# Designing a minibinder for 2-C-methyl-D-erythritol 4-phosphate cytidylyltransferase

The target is 2-C-methyl-D-erythritol 4-phosphate cytidylyltransferase from Eubacteriales.

Target sequence: MLQSYANQFCITKLKWIFPGGSNGQESIHNGIYGLKEAGCGDDDLVLVHDAVRPLLSQDIISSNIAICQKYGYAITGIKCREAILESEDGFTTNTSIPRDKLIRTQTPQTFRLGNLIAAHEEAKEKGIANSVASCTLMAELGGRQMHIVPGSEKNIKITTVEDLEILKALMKVQPEAWLK

Starting binder: SINIDLEKYLELQRELIDGIIEIEGPSEEGGESVAIIAYRKLGEKNPELAELYIEYKEALEKELEEKSDDPELIKVVMNLPPEALKAFVEMHS

The two are predicted to dock like this:
Amino acid sequence: MLQSYANQFCITKLKWIFPGGSNGQESIHNGIYGLKEAGCGDDDLVLVHDAVRPLLSQDIISSNIAICQKYGYAITGIKCREAILESEDGFTTNTSIPRDKLIRTQTPQTFRLGNLIAAHEEAKEKGIANSVASCTLMAELGGRQMHIVPGSEKNIKITTVEDLEILKALMKVQPEAWLK
Amino acid sequence: SINIDLEKYLELQRELIDGIIEIEGPSEEGGESVAIIAYRKLGEKNPELAELYIEYKEALEKELEEKSDDPELIKVVMNLPPEALKAFVEMHS
Repeated sequence: MLQSYANQFCITKLKWIFPGGSNGQESIHNGIYGLKEAGCGDDDLVLVHDAVRPLLSQDIISSNIAICQKYGYAITGIKCREAILESEDGFTTNTSIPRDKLIRTQTPQTFRLGNLIAAHEEAKEKGIANSVASCTLMAELGGRQMHIVPGSEKNIKITTVEDLEILKALMKVQPEAWLK
Repeated sequence: SINIDLEKYLELQRELIDGIIEIEGPSEEGGESVAIIAYRKLGEKNPELAELYIEYKEALEKELEEKSDDPELIKVVMNLPPEALKAFVEMHS
């Protein structure tokens, strides 16, 4: 599987494999500490990406690296286009959330190694053990400004048979001509 | 026509990526799949490389915006594999 991901992204610079943990936060913890033990420095960049998003483009990867190098925190995201309601019970609501201030997050999410390690150490001190995303961990801890890297609607998660049907359709799409 | 040096843009895009690791285990987005982490050693790469990449990317986006009113199509084009992007630019130059 490791060589398969490198081939999928046309990347020949594969270096390490690390065991994951019992949840996503622990898996990332094992990876970043493994990188530190392997000699990576605190200023090296770490791009965290969920392999359930197989249509990731090189532009999104390279933009994450470039933005993170400049600003320190890069989060792939797209504009929220849906009307969003708040519901405590999942069946009723009387509250909407304005979408014009919302970003739907995706992976990759990219950080300096030292900053991500520091965030994981602070999370442990505060009893945060199973964050849903690295960016929400950063926001919960505070004191960090994250920059949005434009993502893509095609950067979808593949978790169901229906998602696989969507993936097949997306791989067949040809760019249309620009002419009007 | 598209005037940006596309070969230089694609070269910059490739040079920013230094390596990939794989983590075998659960991911933060609720999957049972492997998380992939790529990293870049800052001491081995010119910081100006990232700034130049952004400059070329923005120039390409601007040229595409001059030819299309559809921002979603521009995003699709920007996410094409290198060979497909070259073909697209050549077809529309």

Every structure and outcome here is computed, and none comes from measurement.

## 1. What do Tyr9Leu, Ile23Leu and Tyr53Met do together?

The design ranks lower than the starting binder, which remains the incumbent. Both binder tyrosines, in the first and second helices, originally hydrogen-bond to target Asp59, while Ile23 in the first strand rests against target Ser27 and Gly31. The variant cannot be placed reliably, so its contacts and the replacement responsible are unknown.

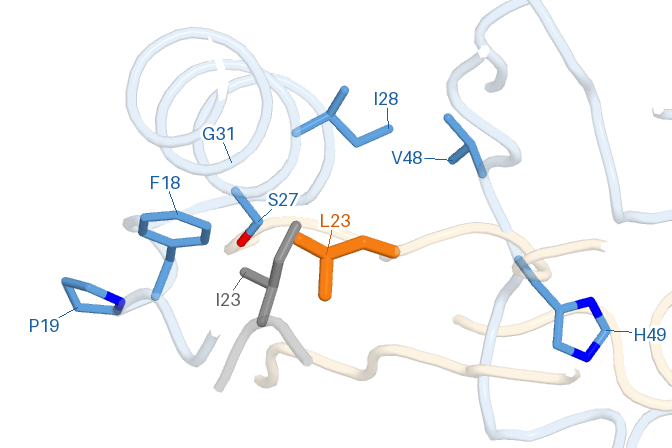
Ile23Leu overlaid on the earlier pose near target Phe18, Ser27 and Gly31, with the old side chain gray, the new one orange and target residues blue. Each close-up shows one of several predicted models, with close polar atoms joined by dashes; the text goes by what most predictions agree on, which may be fewer bonds.

## 2. How does Glu29Met fare?

Predicted affinity rises sharply, making this the incumbent. The binder's loop glutamate forms a salt bridge with target Arg53 but also sits close to the negative Asp50. Methionine makes no lasting contact, and the binder shifts. The gain may come from relieving charge repulsion or from the adjusted pose.

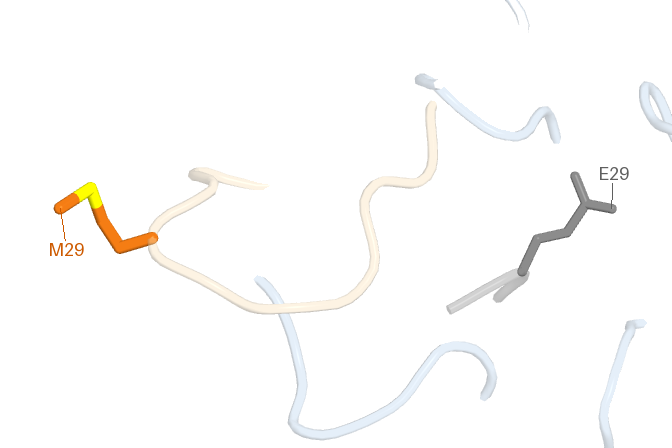
Glu29Met, with the old binder overlaid on the new pose and no target residue close enough to draw.

## 3. What follows from Asp18Glu, Glu24Ala and Ile37Lys?

This design is expected to be a weaker binder and is dropped. Binder position 18 loses its backbone hydrogen bond to target Lys13, and Ala24 only grazes the target's Phe18, where glutamate lay against it. Lys37, in the second strand, keeps its backbone pairing with target Leu47 but brings charge to a greasy spot. Any of these could contribute.

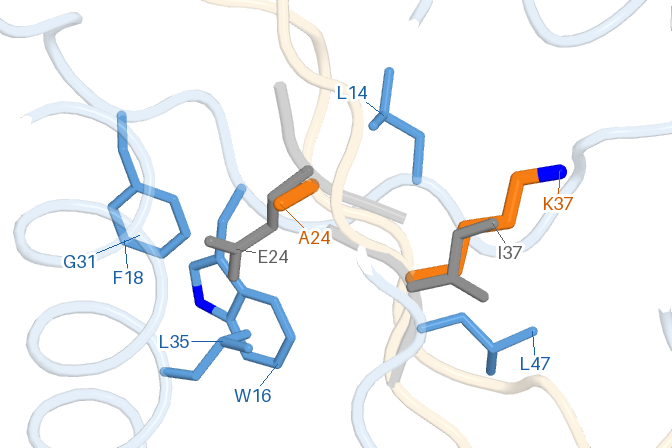
Glu24Ala and Ile37Lys with target Trp16, Phe18 and Leu47.

## 4. Where do Ala38Ile, Tyr39Trp and Met78Ser lead?

They rank far lower, and the incumbent stays. Binder Tyr39 pairs its backbone with target Leu45, while Ala38 and Met78 make only glancing contacts. The variant has no dependable pose. Enlarging neighboring strand residues might disturb that pairing, though Met78Ser cannot be ruled out.

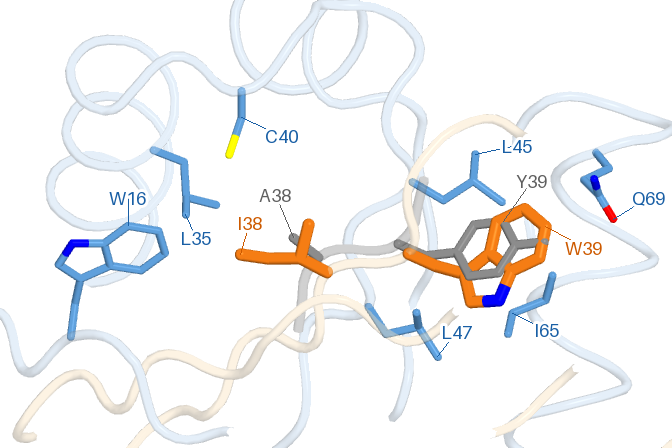
Tyr39Trp and Ala38Ile near target Leu35, Leu45 and Ile65.

## 5. What happens with Lys57Tyr?

Predicted affinity falls steeply, so lysine stays. From the binder's second helix, Lys57 forms a salt bridge with target Asp59. Tyrosine is neutral and bulkier, and with it no trustworthy pose emerges. The charge pair probably helps locate this helix.

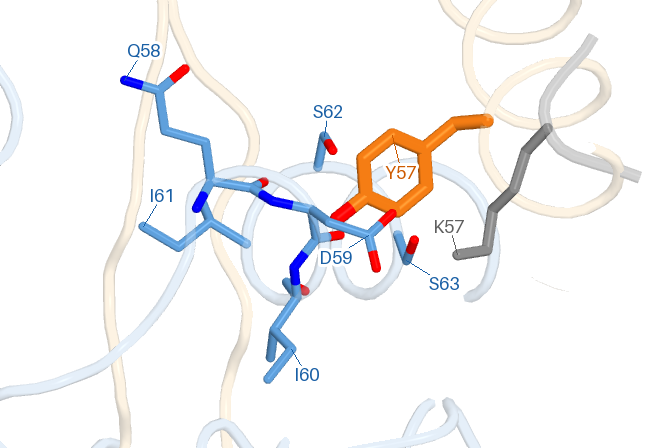
Lys57Tyr overlaid on the earlier pose beside target Asp59, Ser62 and Ser63.

## 6. What is the effect of Leu73Gln?

The design ranks much lower and is set aside. Leu73, in the binder's third helix, nestles against target Leu179. With polar glutamine the binder adopts a different pose, and this position meets target Asp44 and Leu45 instead. That suggests the hydrophobic contact helps maintain the incumbent's arrangement.

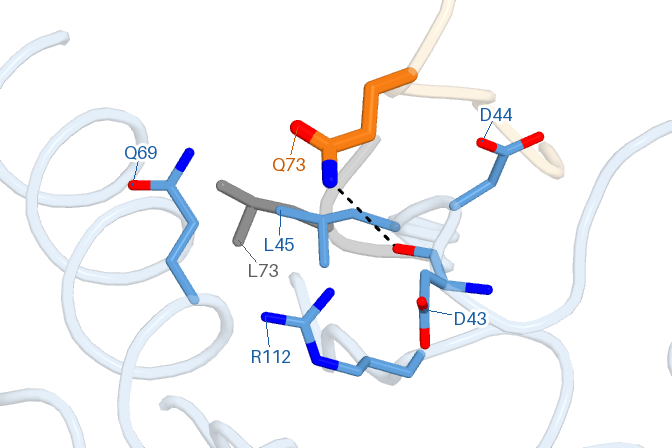
Leu73Gln near target Asp44 and Leu45, with the old binder overlaid on the new pose.

## 7. How does Glu22Val compare?

A weaker binder is expected, so glutamate is retained. In the first strand, Glu22 lies against target Lys15 and Leu35, whereas Val22 pairs its backbone with target Trp16 and Phe18. The binder shifts, and its Tyr53 loses contacts with target Ser62 and Ala66. Valine generally suits strands, but the losses elsewhere may outweigh the new pairing.

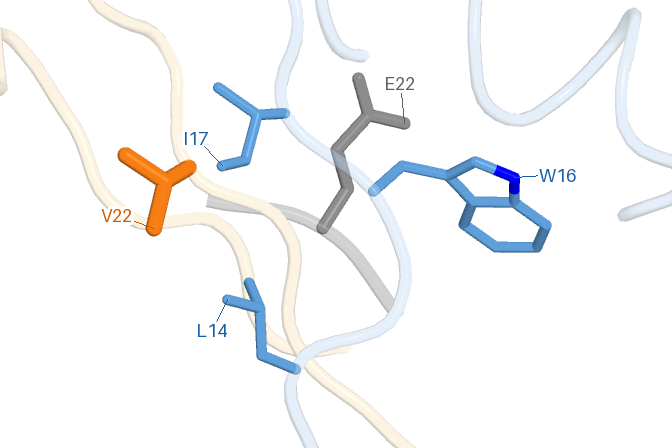
Glu22Val near target Leu14, Trp16 and Ile17, with the old binder overlaid on the new pose.

## 8. What comes of Ile23Val, Lys41Asn and Asn79Gln?

The design ranks higher and becomes the incumbent. Binder Asn41 hydrogen-bonds to target Asp44 and Gln69, where lysine had no stable partner. The longer Gln79 trades target Ser57 for contact with Asp59 and Ile60 and a hydrogen bond to the Gly151 backbone. Val23 largely gives up isoleucine's packing against target Ile11 and Leu14. The new polar contacts plausibly help, but no replacement is tested alone.

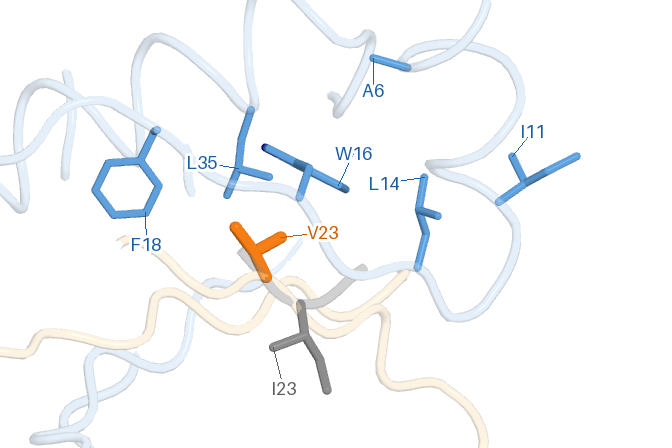
Ile23Val with target Ile11, Leu14 and Trp16.

## 9. What does Met78Arg do?

Predicted affinity falls, and methionine stays. Either residue in the binder's third helix only brushes target Asp59, so arginine gains no salt bridge. Binder Ile36 loses contact with target Phe18, but the local contacts do not explain the decline.

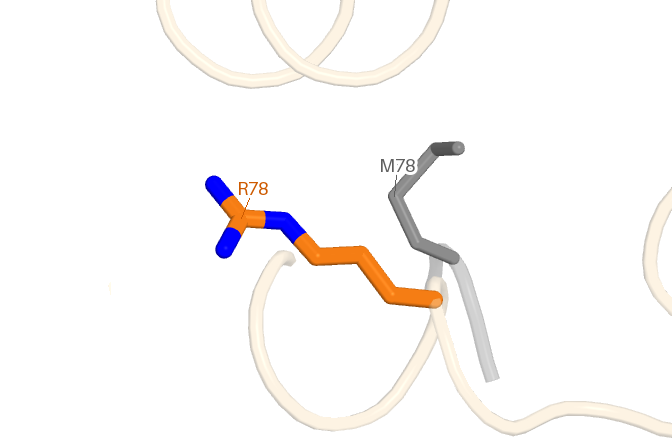
Met78Arg, with no target residue close enough to draw.

## 10. How do Leu16Met, Tyr39Met and Arg40Phe fare?

The combination ranks far lower and is discarded. Binder Met16 extends its contacts from target Ser62 to Ile65 and Ala66. Phe40 gives up arginine's salt bridge with target Asp44 and takes over Tyr39's place beside Leu45 and Ile65, while Met39 moves toward target Trp16. The strand appears to slip by a residue, which may be costly along with the lost charge pair.

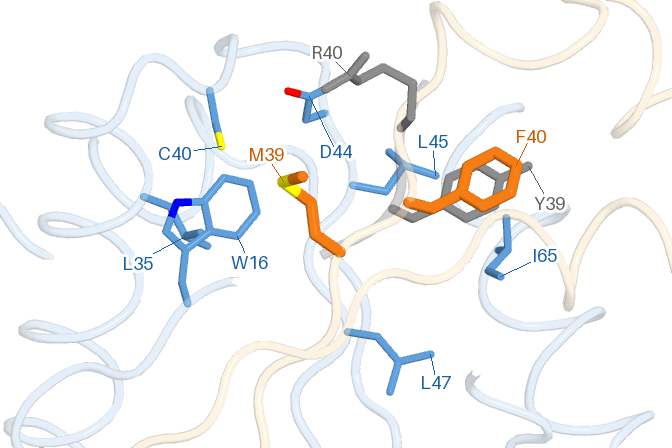
Tyr39Met and Arg40Phe with target Trp16, Asp44, Leu45 and Ile65.

## 11. What about Ile36Ala, Gln79Met and Pro82Gly?

A much weaker binder is expected, leaving the incumbent in place. Binder Ile36 fills a hydrophobic patch of target Phe18, Leu35, Val46 and Val48, which alanine scarcely reaches. Met79 touches target Ser152 but lacks glutamine's hydrogen bond to Gly151. Gly82 loses proline's light contact with target Gln58 and probably loosens the fourth helix. Their separate costs are unknown.

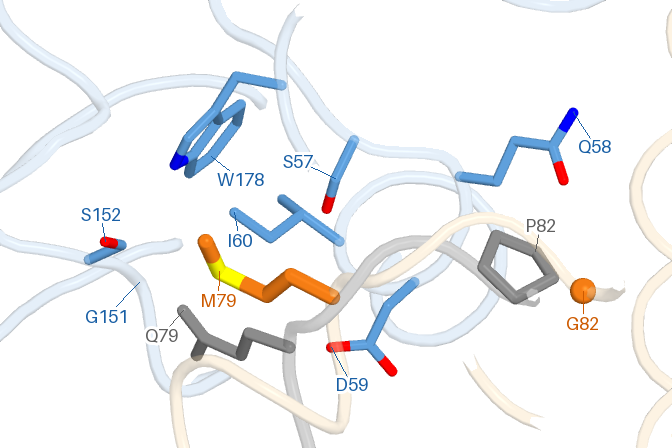
Gln79Met and Pro82Gly near target Gln58, Gly151 and Ser152.

## 12. What does Tyr53Phe change?

Predicted affinity rises, and this design takes over as incumbent. Removing the hydroxyl ends the binder residue's hydrogen bonds to target Asp59, Ser62 and Ser63, yet the ring still lies against Ser62, Ser63 and Ala66. Packing seems to be what matters here, perhaps because those bonds hardly repay the cost of stripping water from a hydroxyl.

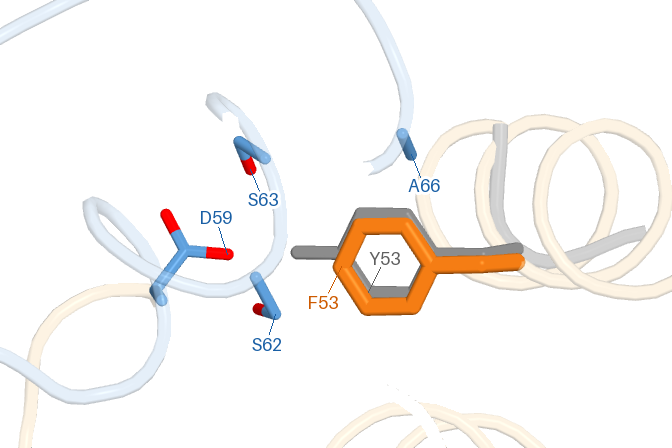
Tyr53Phe with target Asp59, Ser62, Ser63 and Ala66.

## 13. Where do Ile20Leu, Ser33Pro and Ile37Phe lead?

They rank higher, and all are carried forward. Binder Leu20 adds target Leu47 to its contacts with Ile11 and Ile65. Phe37 keeps its pairing with target Leu47 and also reaches Ile11, while Pro33 retains the backbone bond to target Ala51 and adds packing there. Fuller hydrophobic contact is a plausible cause, though the pose also shifts and the credit cannot be divided.

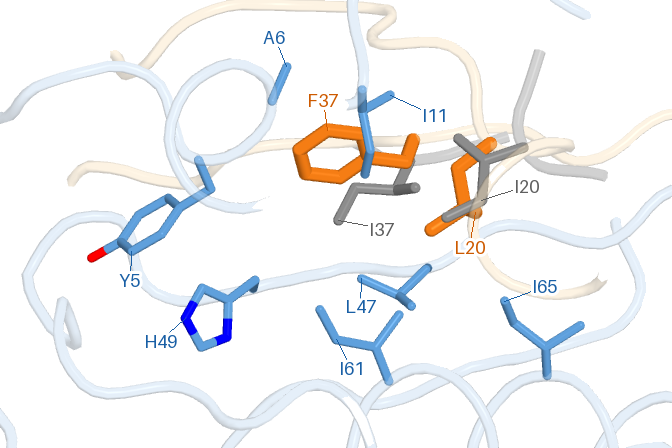
Ile37Phe and Ile20Leu with target Ile11, Leu47 and Ile65.

## 14. How does Pro26Lys compare?

The ranking is about the same, so the incumbent keeps proline. This binder loop position has no persistent partner, and lysine merely skims target Phe18, Gly20, Gly21 and Ser27. Neither side chain seems to contribute much.

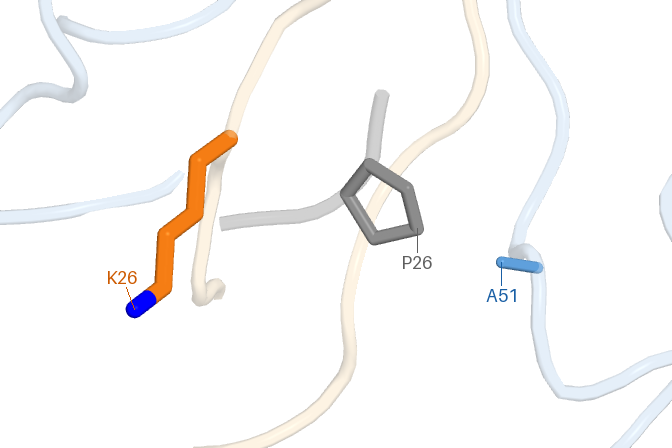
Pro26Lys with target Ala51.

## 15. What happens with Glu51Asp?

Predicted affinity is essentially unchanged, and glutamate stays. In the binder's second helix, Glu51 forms a salt bridge with target Lys70, which the shorter aspartate hardly reaches. That particular charge pair therefore appears dispensable.

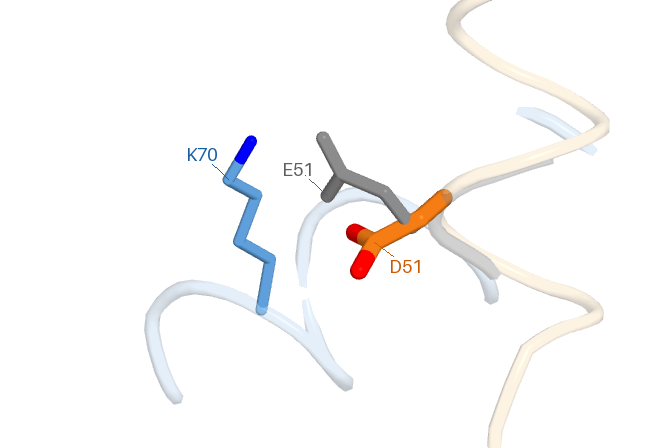
Glu51Asp with target Lys70.

## What does this target want from a binder?

Design 13 is the overall best and ranks far higher than the start. It carries Ile20Leu, Ile23Val, Glu29Met, Ser33Pro, Ile37Phe, Lys41Asn, Tyr53Phe and Asn79Gln.

Final binder: SINIDLEKYLELQRELIDGLIEVEGPSEMGGEPVAIFAYRNLGEKNPELAELFIEYKEALEKELEEKSDDPELIKVVMQLPPEALKAFVEMHS

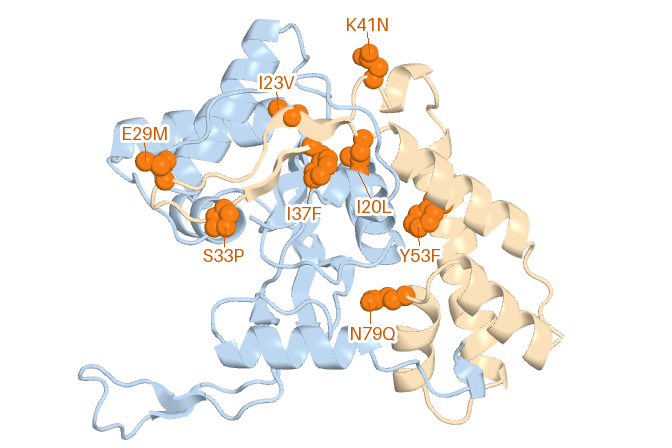
The final complex, with the target pale blue, the binder pale orange and side chains that differ from the start as orange spheres.

The predictions favor a binder whose second strand pairs with the target's backbone, from binder Ala35 at target His49 through Phe37 at Leu47 to Tyr39 at Leu45. Substantial hydrophobic side chains at binder positions 20, 36 and 37 appear to suit this region, and Arg40 and Asn41 meet target Asp44 at its end. This evidence comes from combined replacements.

Single replacements give clearer preferences: positive Lys57 opposite target Asp59, phenylalanine over tyrosine at 53, hydrophobic Leu73 by the target's C-terminal end, glutamate over valine at 22, and neutral methionine over glutamate at 29. An amide at binder position 79 that reaches target Gly151 also looks useful, while positions 26 and 51 tolerate the replacements tried.

The predictions argue against placing an acid beside target Asp50, removing the Lys57 charge, making position 73 polar or putting arginine at 78. More tentatively, they discourage shrinking Ile36 or making changes that pull the second strand out of register.